The target was a DUF3168 domain-containing protein from Sphingomonadales.

Target sequence: MKASLELQRLVATALAGDAHLVARSIAIFDGPPANARPPYLSIGGDTVVSRGWQGGQGSEHRFTISLWDNRDSLAEAKAILADVERAVLAIPAVRPGLRLIGLRLARGSVRRTTKNWMLGQLEFRTLTVMEN

Starting binder: SLSDLRERIIELLRRRFARRELGPNPKIYLSLSESADDPRIIVFVEFELDDEEREIIIEAKDAESALERLDKRLEAI

Predicted starting complex, target first:
Amino acid sequence: MKASLELQRLVATALAGDAHLVARSIAIFDGPPANARPPYLSIGGDTVVSRGWQGGQGSEHRFTISLWDNRDSLAEAKAILADVERAVLAIPAVRPGLRLIGLRLARGSVRRTTKNWMLGQLEFRTLTVMEN
Amino acid sequence: SLSDLRERIIELLRRRFARRELGPNPKIYLSLSESADDPRIIVFVEFELDDEEREIIIEAKDAESALERLDKRLEAI
Repeated sequence: MKASLELQRLVATALAGDAHLVARSIAIFDGPPANARPPYLSIGGDTVVSRGWQGGQGSEHRFTISLWDNRDSLAEAKAILADVERAVLAIPAVRPGLRLIGLRLARGSVRRTTKNWMLGQLEFRTLTVMEN
Repeated sequence: SLSDLRERIIELLRRRFARRELGPNPKIYLSLSESADDPRIIVFVEFELDDEEREIIIEAKDAESALERLDKRLEAI
């Protein structure tokens, strides 16, 4: 789970430092906030599976970033999600203590909810290898 | 070069599975160790074969060793 914690920190930093997301003044939360108003991003759960091979080991991750948007526009929600995707995929693969291998978007969706808010969800996948 | 290794891996997949249903877009992710004292390459391959998703992870000291280890793993499939 150390790799999952480091990965979450990297994602939060990437989102907070992205010029396009900063320009949108969009709030970023660790998990679902209790009393936040859209628009906001939520860094969701991470499903972690151990991976072993001859000579090494690592973890495979599937993690989600959700957008809650209070505008009645699929196009606007998709624009924000495109910025999220670009920011996450720009995380450098080689970092002190952690390597990311094959970081990619696996799934994306946008839909209206019963509260007339847009819910966007992006699922990313990556292999991580902890390094000394 | 890593670009050369990627092309060689694609060719290996196509040769090994020429008589099977290999998906059109195998994904090949390469990671190179920065340590000069113990250089290593991690190869992560994702592909479809006969409508099933397959993943292979191998680690080797150089590109030639990586191809050899990958080829051995592909034999078992």

All structures and binding outcomes here were predicted by computation, and none came from an assay.

## Design 1

The Ile42→Leu, Glu55→Asp mutant was expected to bind more avidly than the starting binder, and became the parent. On binder strand 2, Leu42 kept the contact with target Ile101 and also reached target Trp53. On strand 3, the shorter Asp55 retained a salt bridge to target Arg51 but lost the one to target Arg125. Broader hydrophobic packing may have outweighed that loss, though neither mutation was tested alone.

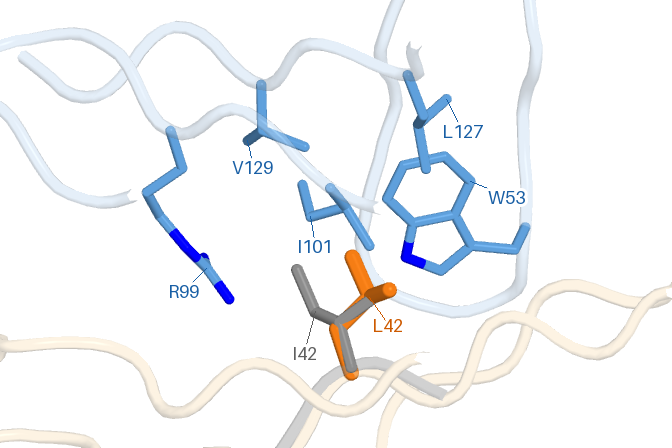
Ile42→Leu, with the old side chain gray, the new one orange, and target Trp53, Arg99, Ile101, Leu127 and Val129 blue. These views use one predicted model apiece and draw its polar contacts as dashes; the description keeps to bonds found in a majority of the models.

## Design 2

The Ser31→Asp, Glu59→Ser variant's predicted affinity was far lower than the parent's. On binder strand 1, Asp31 replaced a hydrogen bond to target Arg99 with a salt bridge. On strand 3, the short Ser59 lost the hydrogen bond to target Trp53 and only grazed it. The new charge pair apparently could not compensate, and neither mutation was kept.

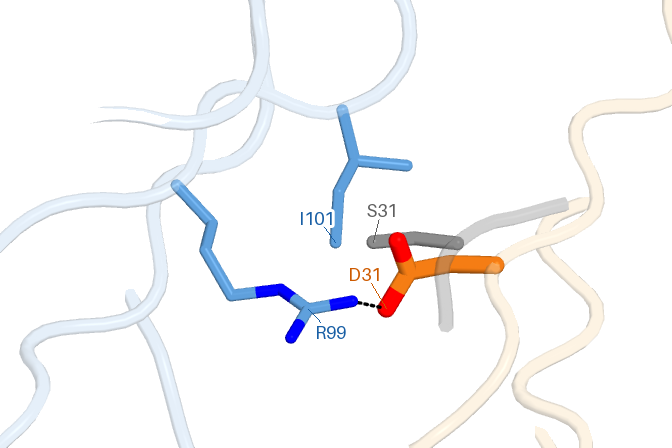
Ser31→Asp beside target Arg99 and Ile101.

## Design 3

Modelled binding after Ile57→Val and Glu59→Val: greatly reduced, with no reliable placement on the target. In the parent, Ile57 lay against target Arg51, Trp53 and Leu127, while Glu59 hydrogen-bonded to that tryptophan. Shortening both strand 3 side chains probably left this patch poorly covered. The parent stayed.

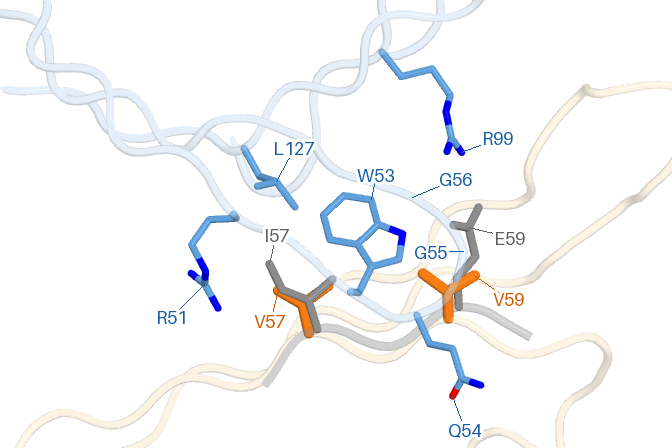
Ile57→Val and Glu59→Val near target Arg51, Trp53, Gln54 and Leu127.

## Design 4

The Phe44→Tyr, Lys61→Glu variant's computed grip was about as tight as before, so the parent was retained. On binder strand 2, Tyr44 preserved the packing against target Ile101 and Leu127 and added hydrogen bonds to target Glu60 and Arg104. These may only have repaid the cost of stripping water from the hydroxyl. Binder loop position 61 had no lasting contact in either form.

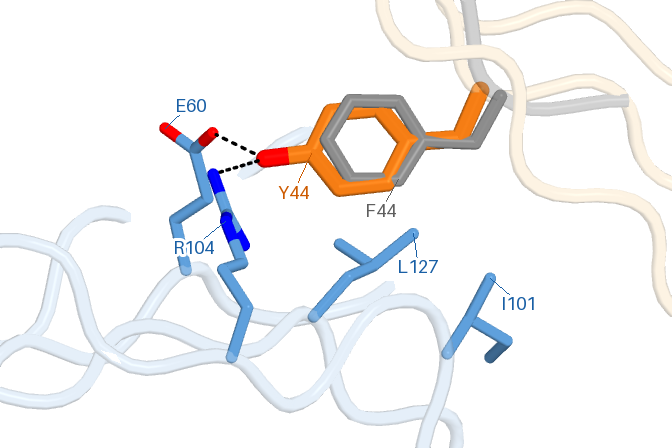
Phe44→Tyr among target Glu60, Ile101, Arg104 and Leu127.

## Design 5

The Tyr29→Glu, Leu42→Gln mutant was predicted to bind far less avidly than the parent and was dropped. No dependable complex emerged. Binder Tyr29, on strand 1, had rested on target Gly102 and Arg104, and binder Leu42 on target Trp53 and Ile101. Flexible polar side chains were presumably poor substitutes at one or both sites.

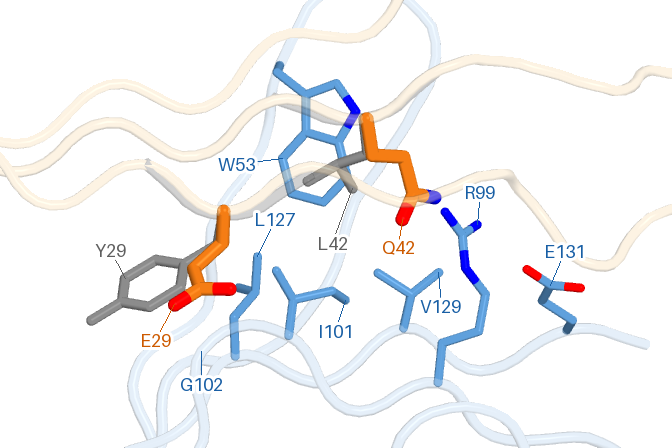
Leu42→Gln and Tyr29→Glu, overlaid on the parent's pose, near target Trp53, Ile101, Gly102 and Leu127.

## Design 6

For Ser31→Ala with Ser33→Ala, computed affinity was far lower, and the parent stood. The variant found no convincing binding position. Binder Ser31 had hydrogen-bonded to target Arg99 through both backbone and side chain, whereas Ser33 only brushed that arginine. Losing the Ser31 hydroxyl was therefore the likelier cause, although it was not isolated.

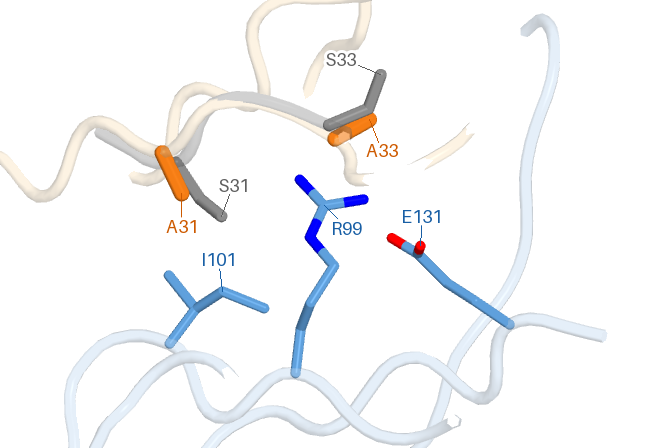
Ser31→Ala and Ser33→Ala, overlaid on the parent's pose, with target Arg99, Ile101 and Glu131.

## Design 7

Predicted binding after Glu34→Leu and Glu59→Asp: reduced, so both were discarded. In a binder loop, Leu34 touched target Val94 as the glutamate had. Binder Asp59 lay against target Trp53 without the former hydrogen bond, suggesting that its carboxylate fell a methylene short.

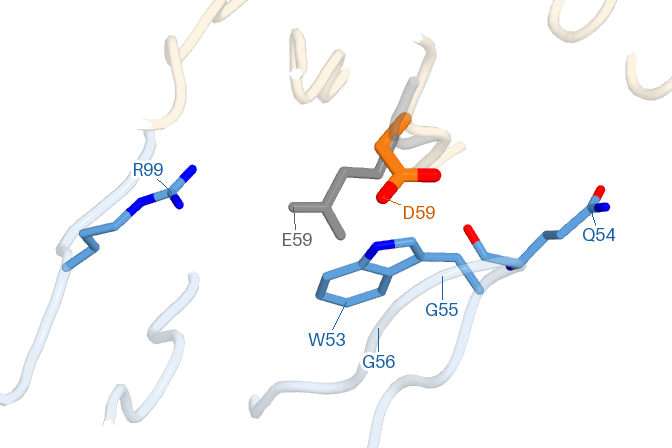
Glu59→Asp near target Trp53, Gln54 and Gly55.

## Design 8

The Ser33→Trp, Arg73→Asn variant's modelled grip was tighter than before, making it the new parent. Where serine had scarcely reached target Arg99, binder Trp33 packed against it and hydrogen-bonded to target Glu131. The backbone of binder Leu32 also gained a hydrogen bond to that arginine. An indole offers both a broad face and a hydrogen-bond donor, plausibly suiting this site. Position 73, on binder helix 2, made no stable contact, but its contribution was not separated.

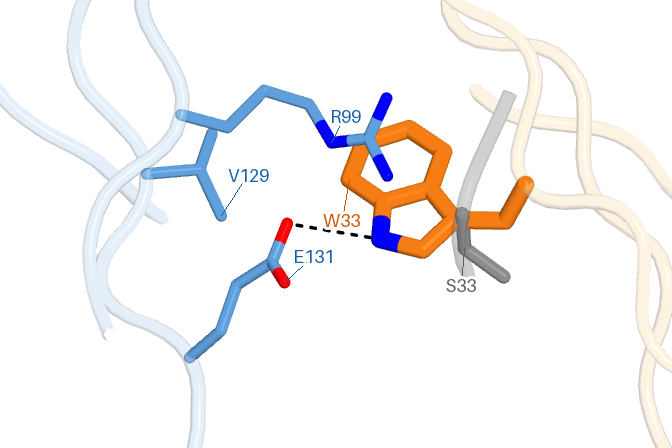
Ser33→Trp beside target Arg99, Val129 and Glu131.

## Design 9

The Ser31→Met, Glu59→Gln mutant was expected to bind less avidly than the parent and was set aside. Binder Met31 packed against target Val94, Arg99 and Ile101 but gave up serine's hydrogen bond to the arginine. Binder Gln59 kept its hydrogen bond to target Trp53 and added one to the backbone of target Gly55. The small polar serine may have mattered more than these additions.

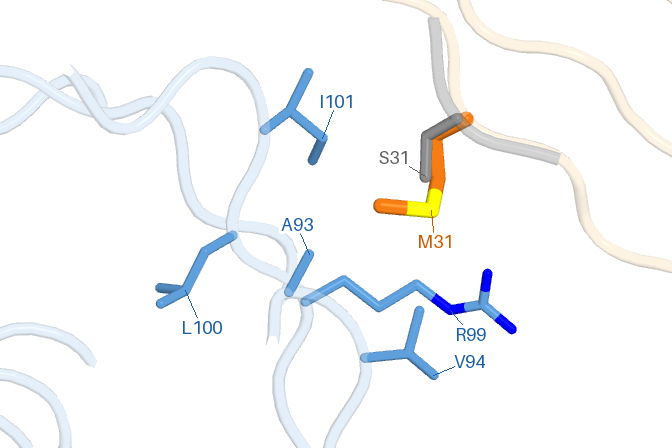
Ser31→Met among target Val94, Arg99 and Ile101.

## Design 10

The Tyr29→Asp, Glu59→Asp variant's predicted affinity fell far below the parent's, and it was not kept. It could not be placed with confidence. The mutations removed the ring that covered target Gly102 and Arg104 and shortened the acid that bonded to target Trp53. Asp59 had accompanied a milder decline in design 7, hinting that losing binder Tyr29 added to the damage.

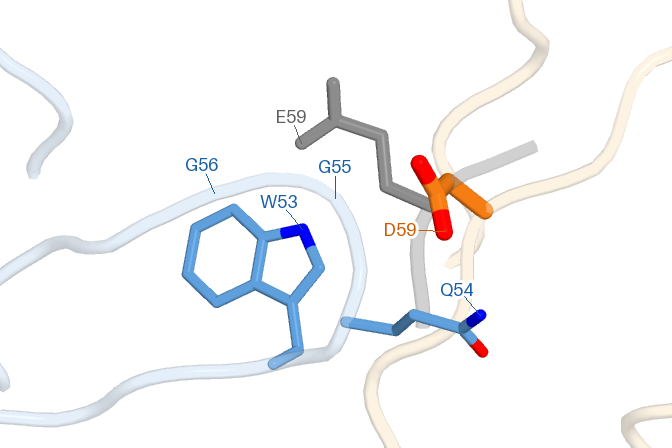
Glu59→Asp beside target Trp53, Gln54, Gly55 and Gly56.

## Design 11

Computed binding after Arg20→Gly and Glu48→Leu: improved, and both were carried forward. Neither binder position, 20 in a loop or 48 on strand 2, consistently touched the target before or after. Elsewhere, binder Trp33 reached target Val129 and binder Phe44 reached target Gly102 and Arg125, while binder Tyr29 and Ile57 lost packing against target Arg104 and Arg51, respectively. The binder may have settled differently, but the contacts did not clearly explain the gain.

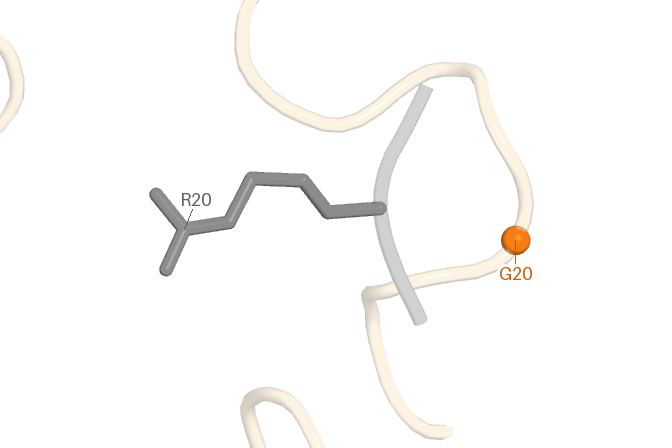
Arg20→Gly, with the old binder overlaid on the new pose and no target residue near enough to draw.

## Design 12

The Phe44→Tyr, Arg69→Trp variant's predicted grip was much looser than before, and the parent remained. Binder Tyr44 gained a hydrogen bond to target Arg125 but left target Gly102. On helix 2, Trp69 touched target Gln54 as arginine had, while binder Asn73 lost a hydrogen bond to that glutamine and binder Glu59 lost packing on target Trp53. Since Tyr44 was tolerated in design 4, the bulky Trp69 or the changed parent may have been responsible.

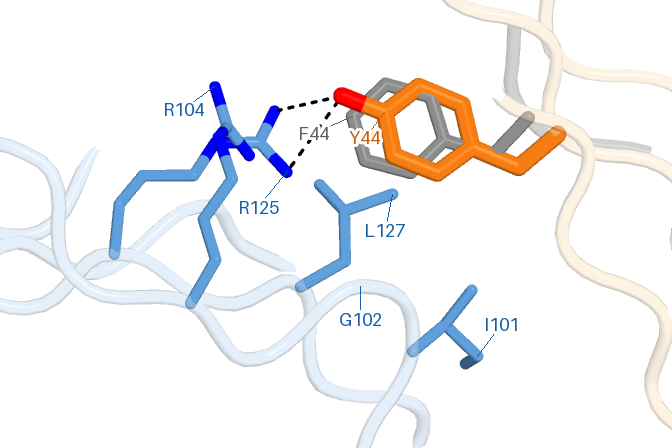
Phe44→Tyr among target Ile101, Gly102, Arg104, Arg125 and Leu127.

## Design 13

The Ser31→Val, Glu46→Asp mutant was expected to bind far less avidly and was rejected. Its bound position was uncertain. Valine could not reproduce binder Ser31's side-chain hydrogen bond to target Arg99, and aspartate shortened the strand 2 acid that had bridged target Arg104 and Arg125. Either change could have unsettled the interface.

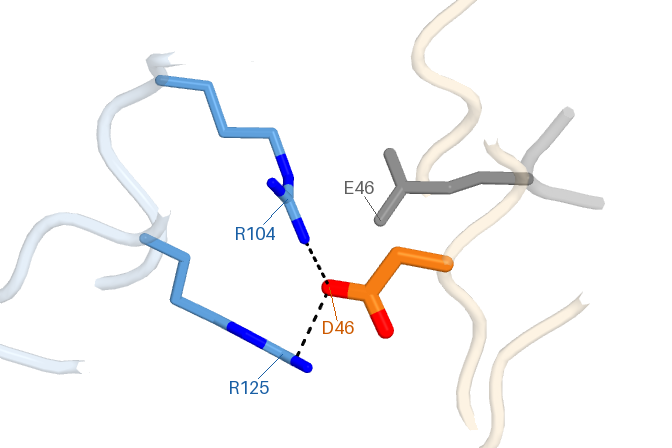
Glu46→Asp with target Arg104 and Arg125.

## Design 14

With Glu46→Asp and Arg69→Tyr, modelled affinity was far lower than the parent's, so neither was adopted. Binder Asp46 still formed salt bridges with target Arg104 and Arg125, and binder Tyr69 still met target Gln54. Binder Glu53 even gained a bridge to target Arg104, though binder Glu59 lost packing on target Trp53. These modest shifts did not explain so large a decline.

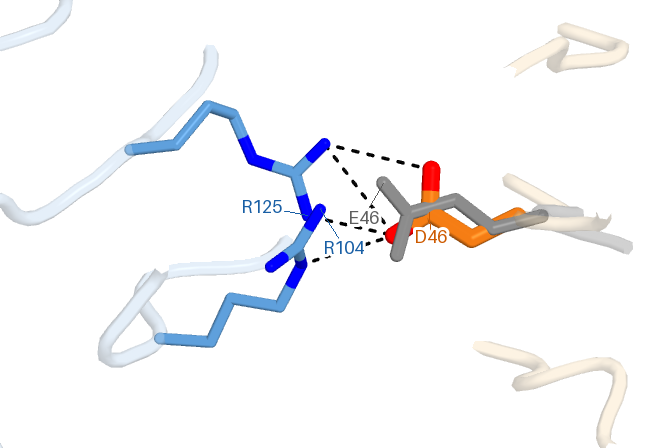
Glu46→Asp beside target Arg104 and Arg125.

## Design 15

Predicted binding after Ile57→Lys and Asn73→Lys: sharply reduced, with no well-defined complex. Binder Ile57 had covered target Trp53 and Leu127, and binder Asn73 had hydrogen-bonded to target Gln54. Lys57 would bring a positive charge onto a hydrophobic patch near target Arg51, a likely penalty. The parent was unchanged.

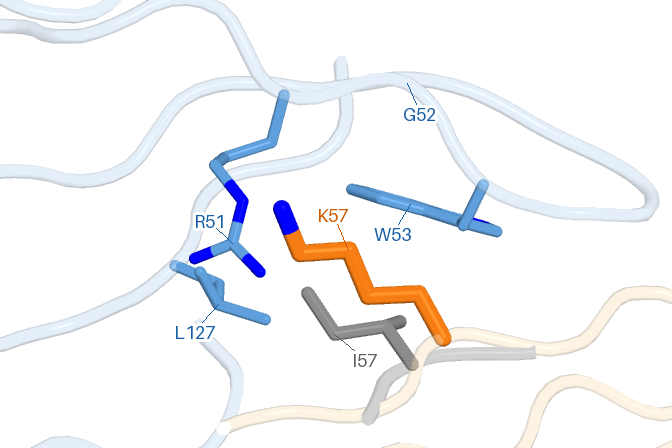
Ile57→Lys, overlaid on the parent's pose, near target Arg51, Trp53 and Leu127.

## Design 16

The Ser31→Asp, Leu32→Gly variant's computed grip was far looser, and it was dropped. Binder Asp31 again formed a salt bridge with target Arg99, and Gly32 kept the backbone hydrogen bond to it. However, binder Phe44 lost target Gly102 and Arg125, binder Glu59 lost its backbone pairing with target Gln54, and binder Glu46 approached the like-charged target Glu60. A flexible glycine in strand 1, the new acid, or both may have shifted the sheet.

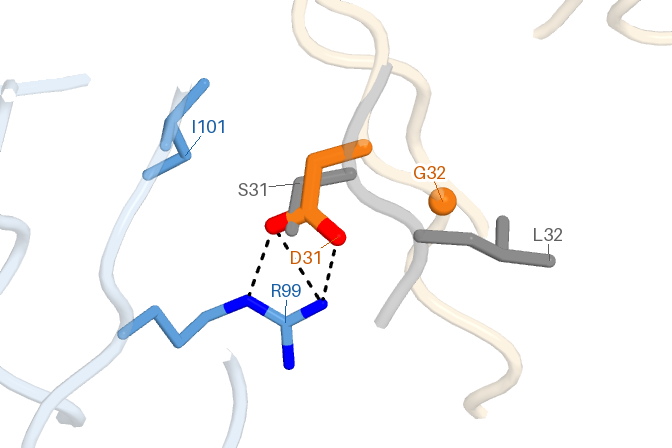
Ser31→Asp and Leu32→Gly beside target Arg99 and Ile101.

## Design 17

The Arg40→Lys, Ile58→Val, Glu59→Met mutant was predicted to bind more avidly and became the parent. Binder Met59 lay on target Trp53, giving up the hydrogen bonds to that residue and the backbone of target Gln54. Binder Lys40 and Val58 made no persistent contact. Among other shifts, binder Leu42 moved from target Ile101 to Leu127, and binder Ile57 regained target Arg51. A long nonpolar side chain plausibly suited the indole, though the three mutations were not separated.

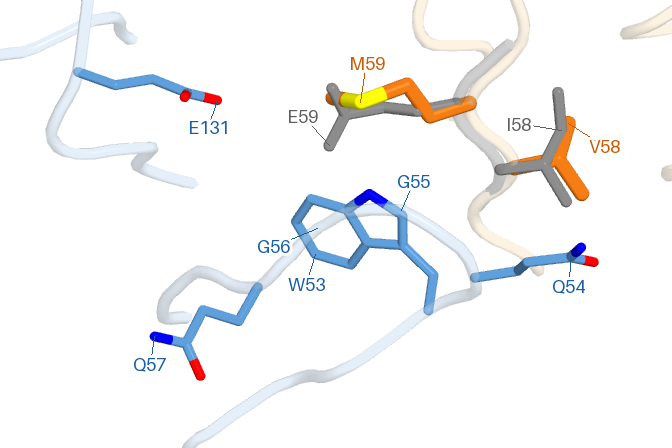
Glu59→Met and Ile58→Val near target Trp53, Gln54 and Gly55.

## Design 18

The Tyr29→Phe, Phe44→Ile variant's expected affinity was far below the parent's, and it was discarded. Binder Phe29 still met target Gly102 and Arg104, and binder Ile44 still met target Ile101 and Leu127. Elsewhere, binder Leu42 lost target Leu127 and binder Arg69 lost target Gln54. The contacts explained little, but a branched isoleucine may have fitted less well than a flat ring, or the tyrosine hydroxyl may have mattered.

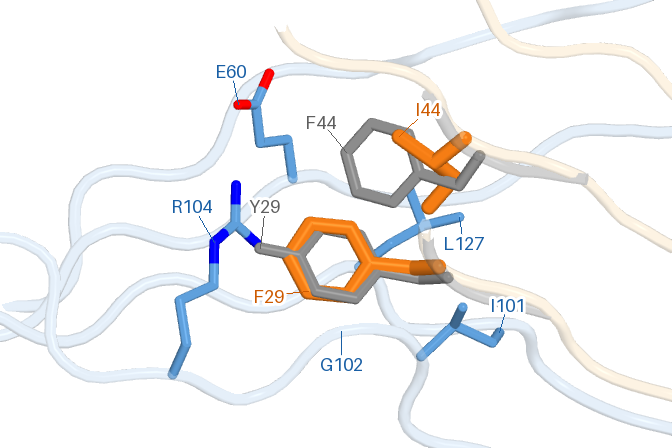
Tyr29→Phe and Phe44→Ile among target Ile101, Gly102, Arg104 and Leu127.

## Design 19

Modelled binding after Lys40→Tyr and Ile57→Met: greatly reduced, leaving the parent in place. No trustworthy bound arrangement emerged. Binder Lys40 had made no regular contact, whereas Ile57 had sat against target Arg51, Trp53 and Leu127. Together with the valine and lysine variants, this suggested that isoleucine's shape mattered as well as its hydrophobicity.

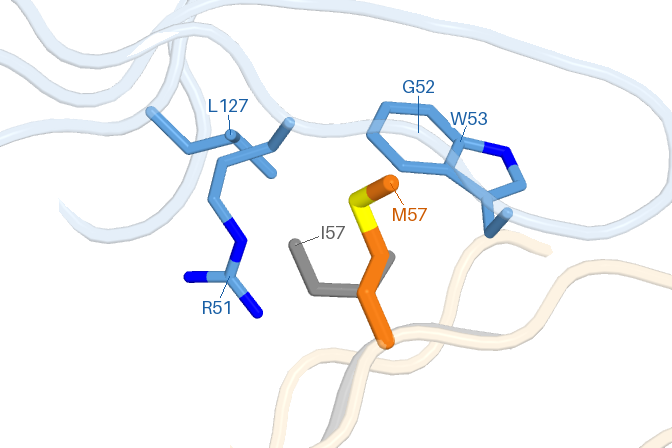
Ile57→Met, overlaid on the parent's pose, near target Arg51, Trp53 and Leu127.

## Final binder

Design 17 was the best overall, with far better predicted binding than the start and a confidently modelled interface. It carried Arg20→Gly, Ser33→Trp, Arg40→Lys, Ile42→Leu, Glu48→Leu, Glu55→Asp, Ile58→Val, Glu59→Met and Arg73→Asn.

Final sequence: SLSDLRERIIELLRRRFARGELGPNPKIYLSLWESADDPKILVFVEFLLDDEERDIIVMAKDAESALERLDKNLEAI

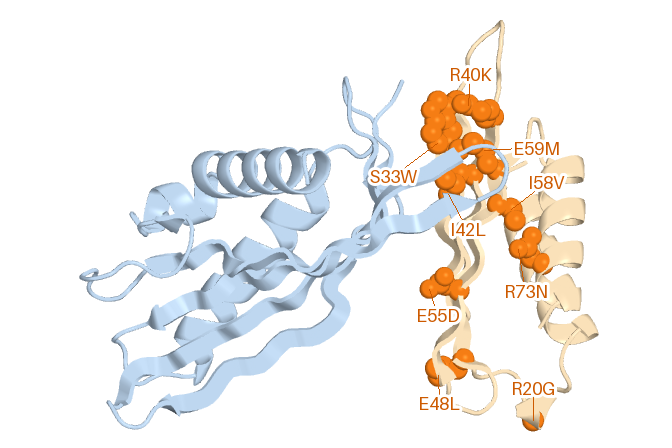
The final complex, with the target pale blue, the binder pale orange and side chains that differ from the start as orange spheres.

The predictions favored a binder sheet that covered target Trp53, Ile101 and Leu127 with well-fitted hydrophobic side chains: leucine at 42, an aromatic ring at 44, isoleucine at 57 and methionine at 59. Around target Arg99, they favored a small hydroxyl at binder position 31, a backbone hydrogen bond from 32 and tryptophan at 33. Binder Tyr29 covered target Gly102 and Arg104, while binder Glu46, Glu53 and Asp55 paired with target Arg104, Arg125 and Arg51, respectively.

Because mutations always came in groups, each preference remained an inference. On the binder, the predictions argued against replacing Tyr29, Ser31 or Ile57, making position 42 polar, shortening the side chains at 46 or 59, and placing an aromatic residue at 69. Extra hydrogen bonds or salt bridges did not reliably improve predicted binding.